# Fitting a helical minibinder to the toxin RelE

The starting design was a 66-residue helical minibinder that laid its second helix across the target, the bacterial addiction module toxin RelE.

Target sequence: MISYERLSTFDKEFKKLFKKYRSLNEDLTVFKDALELFPCGQSNNSQIVNDSGNVKIIKSRLFCRYLRGSTLRIVYAYHQNENLICFLEIYFKGQKENEDRSRIKAYLSELTK

Starting binder sequence: QKFSEEFQRKFGLIALSILLFVLRKFKKDYRKVSAEEVYKLVSKDYSEEMASLIGNNYDEFKEGLQ

Structure prediction before any mutation:
């Protein structure tokens, strides 16, 4: 069973979206169930955006029942040896083109201290 | 009960999320439903393309869980 953590920045983003899309708590629960089966993101719905051996940073489309067309993106770090996922970012594809690469870099930098 | 990389590429997290949601919504045990029934259940709320993807891969999905 995967252990889950999240950045405070992810929490703020998620709470903002939840105010508008009230299904997101349940949608995230379903996503975690899917991650228990497919934790590494090599599919047509996800992309490895950084691979540091033990830790992979994955961007995935996120199913949301209120949003047709899968416009939400969720970014997570998968720690393979620890069987741990940390949620880093959630955003609309239409509001930004790509994930926050500075956040990813800072996260990875903290792991090497 | 692992899934091949090829299966994960074609099935993906979105299709898996929809399948798991549909099974929860209709209170179905994945062991007791056929691929045809899964196709019909997904078709109620999702595109024919998604229903076909899930239905056509359902038996392989069940095999991977055993």
């Amino acid at each position: 069973m995967i252990s889950y953590e999240r950045l405070s920045t992810f929490d703020k983003e998620f709470k903002k979206l939840f105010k508008k899309y009230r299904s997101l708590n349940e949608d995230l629960t379903v996503f975690k169930d899917a991650l228990e089966l497919f934790p590494c993101g090599q599919s047509n719905n996800s992309q490895i955006v950084n691979d540091s051996g033990n830790v992979k940073i994955i961007k995935s489309r996120l199913f949301c029942r209120y949003l047709r067309g899968s416009t939400l993106r969720i970014v997570y770090a998968y720690h393979q040896n620890e069987n741990l996922i940390c949620f880093l970012e959630i955003y609309f594809k239409g509001q930004k083109e790509n994930e926050d690469r500075s956040r990813i870099k800072a996260y990875l930098s903290e792991l090497t201290k | 009960q692992k899934f091949s990389e090829e299966f994960q590429r074609k099935f993906g997290l979105i299709a898996l999320s929809i399948l798991l949601f549909v099974l929860r919504k209709f209170k179905k045990d994945y062991r007791k439903v056929s691929a045809e029934e899964v196709y019909k259940l997904v078709s109620k709320d999702y595109s024919e393309e998604m229903a076909s993807l899930i239905g056509n891969n359902y038996d392989e999905f069940k095999e991977g869980l055993q």

From helix 2, the binder's Leu13, Leu16 and Leu20 rested on the target helix carrying Ala34, while Ile14, Ile18 and Phe21 faced the target's Phe63 and Arg65. The backbone at binder positions 13 and 14 hydrogen-bonded to the target's Asn45, and binder Arg24 formed a salt bridge with target Asp33. Phe3 and residues from helices 1 and 4 gathered around RelE's Leu37 and Phe38.

Each round made substitutions in the incumbent, the best design up to that point. All structures and outcomes here, whether gains, losses or ties, were computed rather than measured.

## Where helix 1 meets helix 2

Round 1 tried R9Q in helix 1, where Arg9 only grazed the target's Gln42, Ser43 and Asn44. The variant ranked about level with the starting design, which remained the incumbent. Gln9 brushed the same residues, suggesting that the positive charge had contributed little.

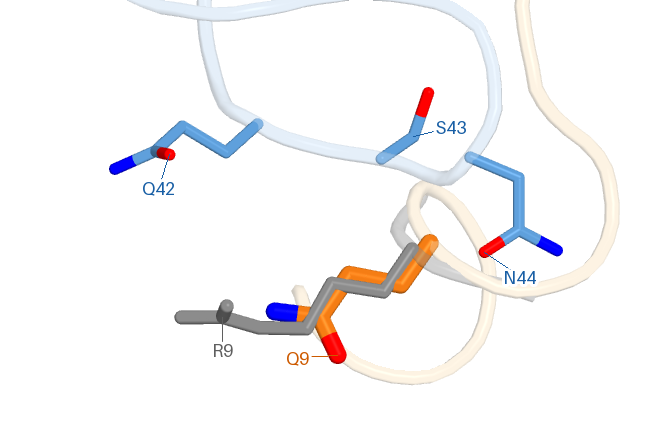
R9Q near Gln42, Ser43 and Asn44, with the old side chain in gray, the new one in orange and target residues in blue. These views use one predicted model apiece and draw its polar contacts as dashes; some don't hold up in repeat predictions, and the text doesn't count them.

Round 2 combined R9Q+L13I. Besides its backbone hydrogen bond, Leu13 had lain against the target's Phe31, Ala34 and Phe38. Predicted binding was far stronger, and both substitutions were carried forward. Ile13 kept the hydrogen bond and traded Phe38 for packing against Asn45, while neighboring Ile14 reached the target's Ser70. Since R9Q alone had been neutral, L13I probably drove the gain, perhaps because isoleucine's branch near the backbone fitted this spot more snugly.

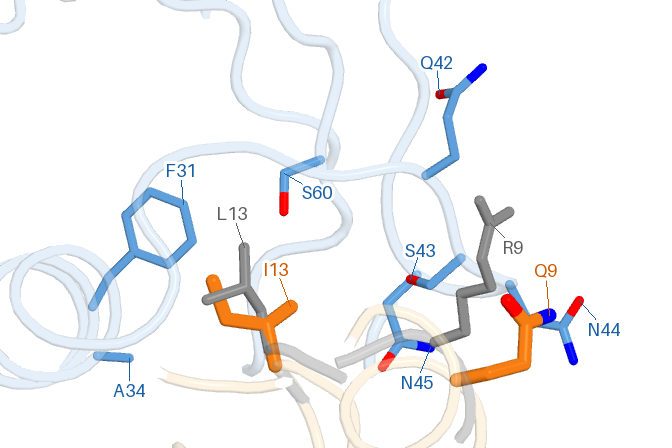
R9Q+L13I, with target residues including Phe31, Ala34, Gln42 and Asn45.

## The N-terminal loop and the Phe63 side

In round 3, F3L+I13G replaced Phe3, which touched the target's Phe38, and Ile13, which sat against Phe31, Ala34 and Asn45. The pair scored far below the incumbent, and the complex could not be modelled reliably. Glycine removes a packing side chain and tends to loosen helices, but the leucine may also have contributed.

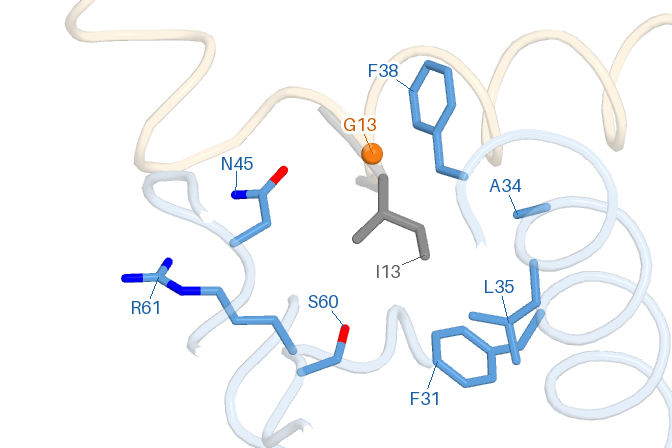
I13G laid onto the earlier design's pose, near the target's Phe31, Ala34, Phe38 and Asn45.

Round 4, F3R+Y46H, changed two aromatic loop residues: Phe3 on the target's Phe38 and Tyr46 on its Phe63. The predicted effect was strongly negative, again leaving the binder's placement uncertain. Both substitutions put more polar groups beside hydrophobic rings, a plausible cost that could not be assigned to either alone.

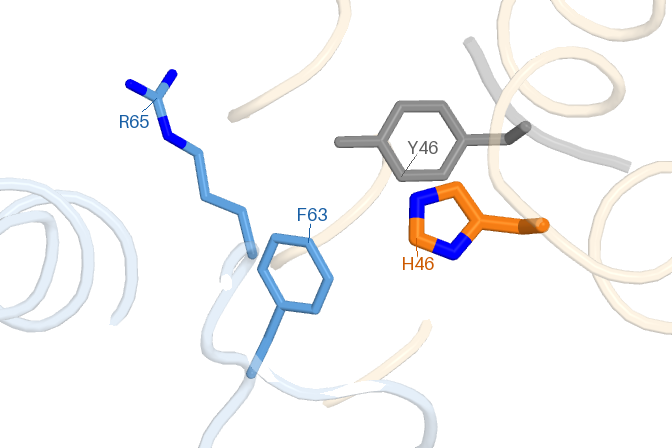
Y46H beside the target's Phe63 and Arg65.

Round 5 brought F21M to helix 2, where the phenylalanine contacted the target's Asp27, Val30, Phe63 and Arg65. This variant ranked better and became the incumbent. Met21 kept those partners except Asp27; elsewhere, Phe3 regained the target's Leu37 and Ile14 picked up Leu62. A long, flexible side chain may have settled between Val30 and Arg65 more easily than a rigid ring.

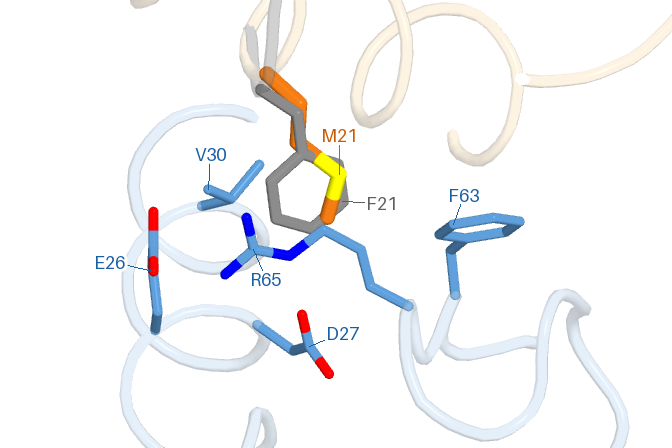
F21M among the target's Glu26, Asp27, Val30, Phe63 and Arg65.

F3M came alone in round 6, replacing the ring that now lay on both Leu37 and Phe38 of RelE. It scored below the incumbent. Met3 still touched Phe38, but met Leu37 through a backbone-to-backbone hydrogen bond instead of packing. That bond apparently did not make up for a flat aromatic face.

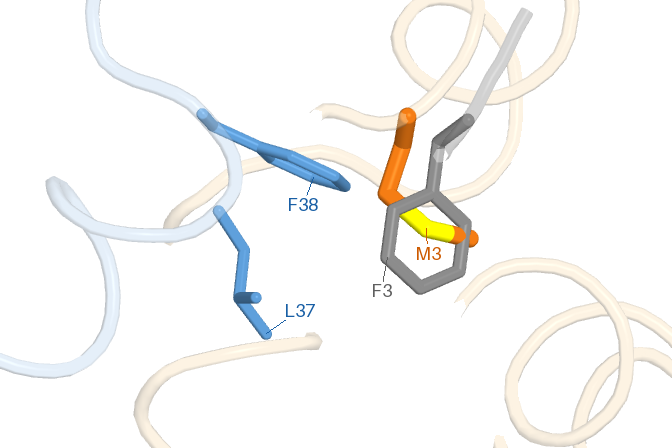
F3M next to the target's Leu37 and Phe38.

Round 7 tested I18A at a residue whose partner was the target's Phe63. Predicted binding weakened. Ala18 made no consistent contact with RelE, presumably because a methyl group was too short to reach the ring.

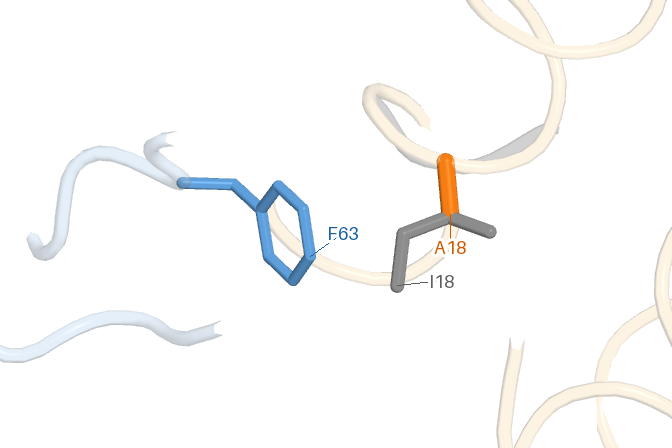
I18A opposite the target's Phe63.

## Around the target's Leu37 and Phe38

Leu16, nestled against the target's Ala34, Leu37 and Phe38, was changed in round 8 by L16M. The design ranked far worse. Met16 retained Ala34 and Leu37 but lost Phe38, and the binder's Ile14 and Phe61 slipped off Leu62 and Leu37, respectively. Leucine's compact, forked shape seemed to matter here beyond simple hydrophobicity.

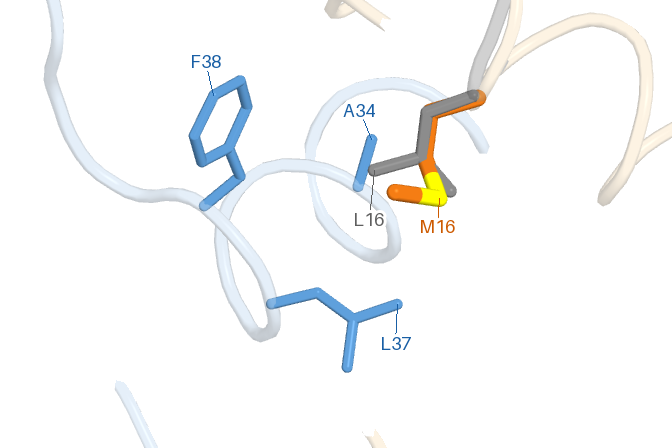
L16M with the target's Ala34, Leu37 and Phe38.

Round 9 applied Q9N+F11V to helix 1, where Gln9 skimmed the target's Gln42 and Ser43 and Phe11 leaned on Phe38. The result fell far below the incumbent. Asn9 just reached Ser43, and Val11 left Phe38, only brushing Asn45. Binder Phe7 also lost Phe38, and Ile14 lost Leu62. Thinner aromatic packing was a likely cause, although the substitutions were not separated and both new residues are poorer helix formers.

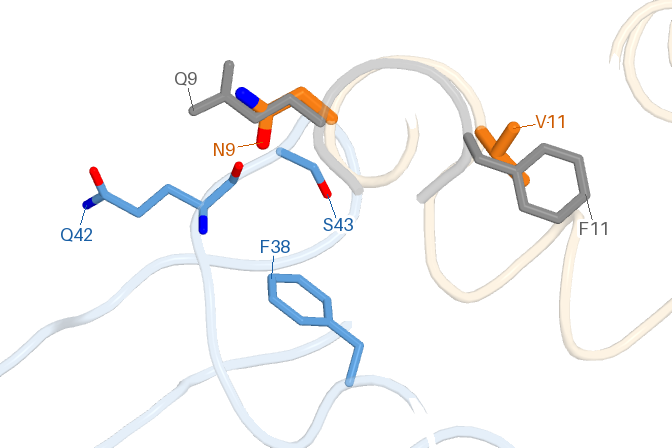
Q9N+F11V near the target's Phe38, Gln42 and Ser43.

In round 10, F61I altered a helix 4 residue that rested on the target's Leu37. Predicted binding was much weaker, and no dependable arrangement of the complex emerged. The lone contact did not explain so large a drop; the ring may also have supported the binder's own fold.

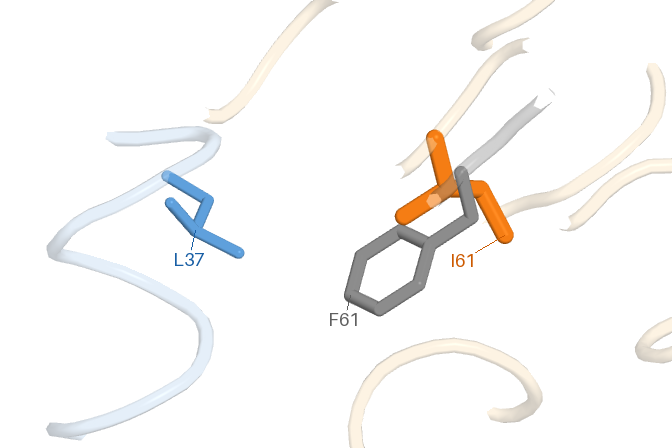
F61I beside the target's Leu37.

## Helix 2 between Ala34 and Asn45

Round 11 tried I13Y. In the incumbent, Ile13 touched the target's Phe31, Ala34 and Leu35 and kept its backbone bond to Asn45. The predicted effect was large and negative, with no trustworthy model of the bound state. A site that accepted leucine and preferred isoleucine probably lacked room for tyrosine's ring.

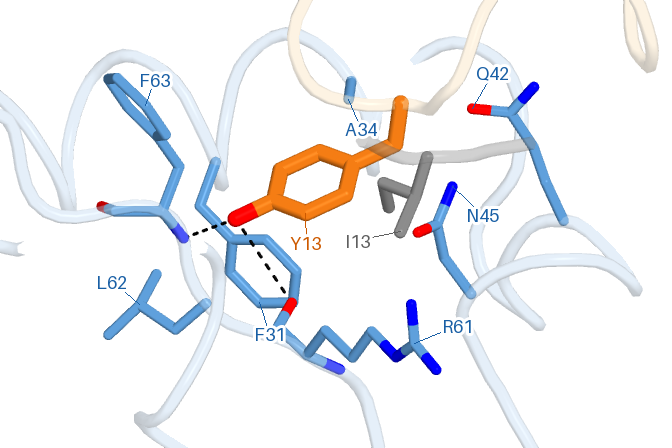
I13Y with nearby target residues, including Phe31, Ala34, Asn45 and Phe63.

With L16F, round 12 returned to the leucine set against the target's Ala34, Leu37 and Phe38. The variant scored far below the incumbent and could not be placed on RelE with confidence. Taken with the methionine result, this suggested a closely fitted site that suited neither a longer chain nor a broader ring.

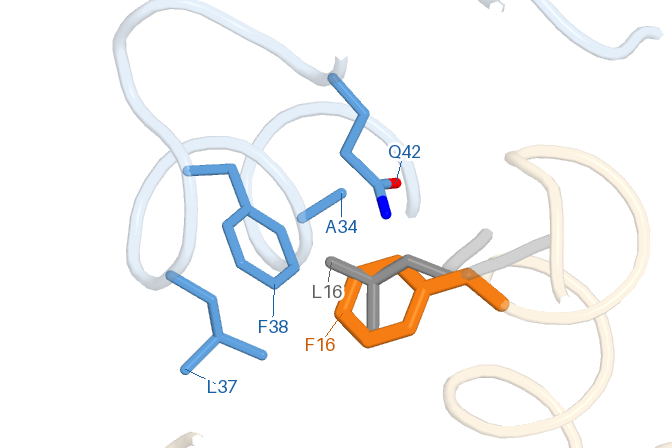
L16F among the target's Ala34, Leu37, Phe38 and Gln42.

Round 13 introduced I14D. Ile14 had lain against the target's Asn45, Arg61, Leu62, Phe63 and Ser70, with its backbone hydrogen-bonded to Asn45. The design ranked much worse, and its binding position was unresolved. Even with Arg61 nearby, aspartate would likely have forfeited the nonpolar packing and been costly to strip of water.

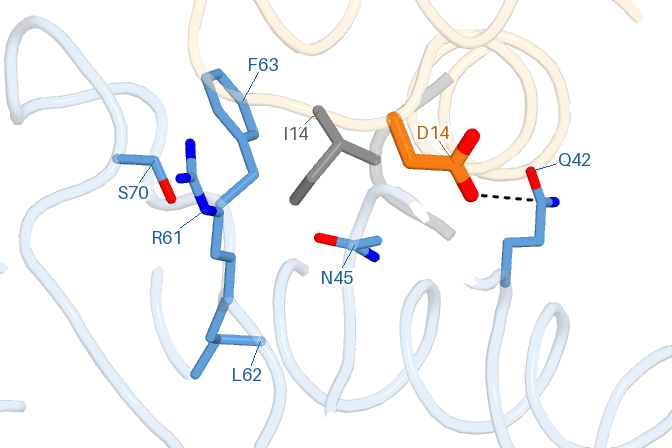
I14D with target residues including Asn45, Arg61, Leu62, Phe63 and Ser70.

## Helix 2 facing Phe63 and Arg65

Round 14 made K25L at a lysine that had no stable contact with RelE. Predicted binding strengthened, and this design took over as the incumbent. Leu25 packed against the target's Arg65, Met21 reached Glu26, and Arg24 switched its salt bridge from Asp33 to Glu26. Leucine could plausibly lie along the arginine's hydrocarbon stem without the charge repulsion that lysine would bring.

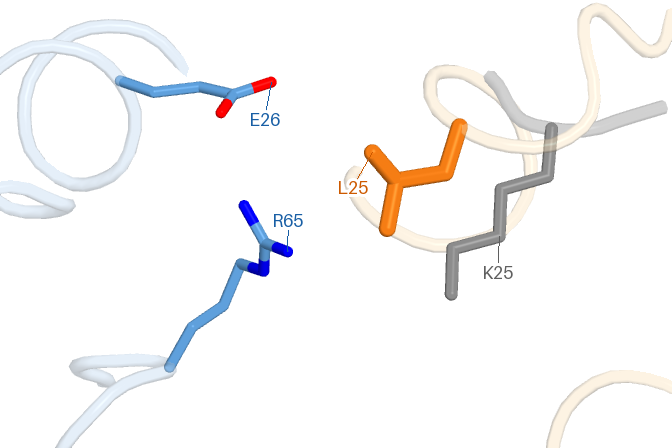
K25L near the target's Glu26 and Arg65.

In round 15, I18F put a ring in place of the isoleucine touching the target's Phe63. It scored far below the incumbent. Phe18 still met Phe63, but Leu25 lost Arg65, Met21 lost Glu26, and Arg24 returned from Glu26 to Asp33. The extra bulk may have nudged the helix aside: where alanine had seemed too small, phenylalanine seemed too large.

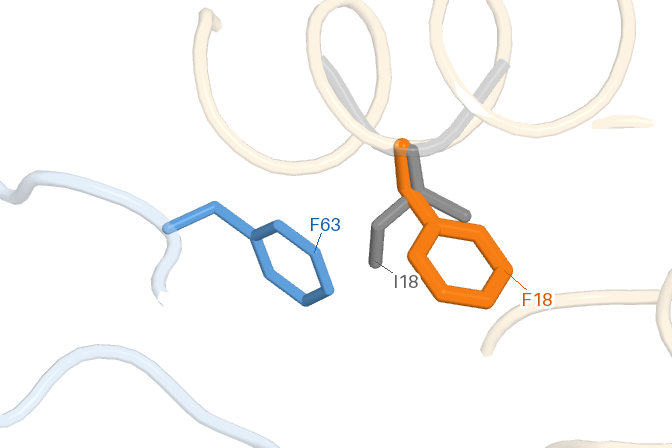
I18F opposite the target's Phe63.

Round 16 tested M21V on the methionine that contacted the target's Glu26, Val30 and Arg65. The variant ranked worse. Val21 kept Val30 and Arg65 but not Glu26, while Arg24 again reverted to Asp33 and Leu25 came off Arg65. Methionine's advantage over both valine and phenylalanine probably lay in combining reach with flexibility.

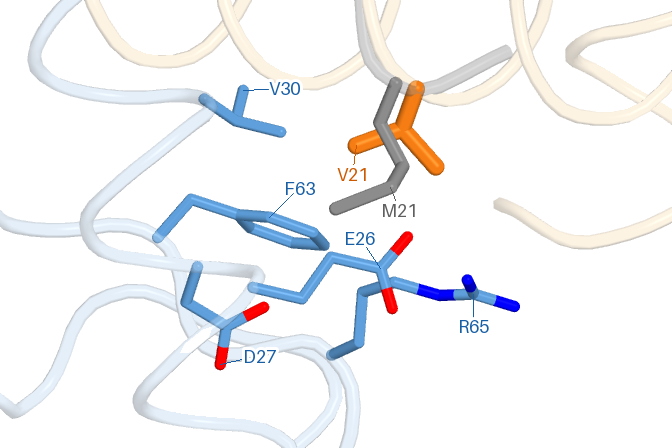
M21V among the target's Glu26, Asp27, Val30, Phe63 and Arg65.

## What RelE wants from a binder

The best design overall came from round 14 and carried R9Q+L13I+F21M+K25L. It ranked far better than the start, and its interface was predicted with confidence.

Final binder sequence: QKFSEEFQQKFGIIALSILLMVLRLFKKDYRKVSAEEVYKLVSKDYSEEMASLIGNNYDEFKEGLQ

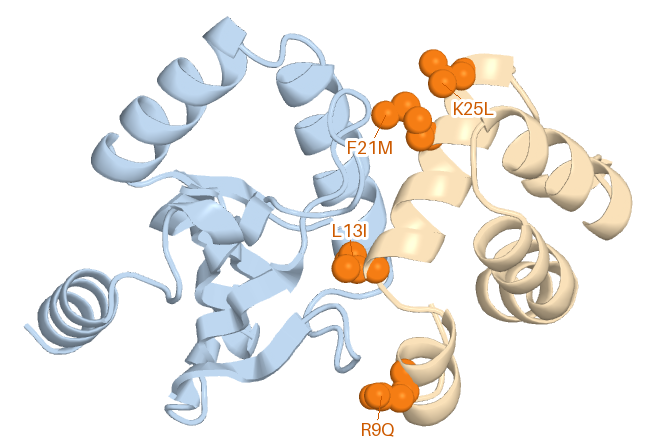
The final complex, with the target in pale blue, the binder in pale orange and side chains that differ from the start as orange spheres.

The predictions favored a helix 2 lined with closely fitted aliphatic side chains. That meant isoleucine at binder positions 13 and 14, with their backbone bonded to the target's Asn45, leucine at 16 against Ala34, Leu37 and Phe38, and isoleucine at 18 against Phe63. Farther along, they favored flexible methionine at 21 and uncharged leucine at 25 beside the target's Arg65, with binder Arg24 paired to Glu26.

Around that helix, the predictions favored keeping phenylalanine at binder positions 3 and 61 and, less certainly, the aromatics at 11 and 46, which were changed only alongside other substitutions. Position 9 accepted arginine or glutamine. The changes to avoid were rings at 13, 16 or 18, methionine at 16, a negative charge at 14, and short side chains at 18 or 21.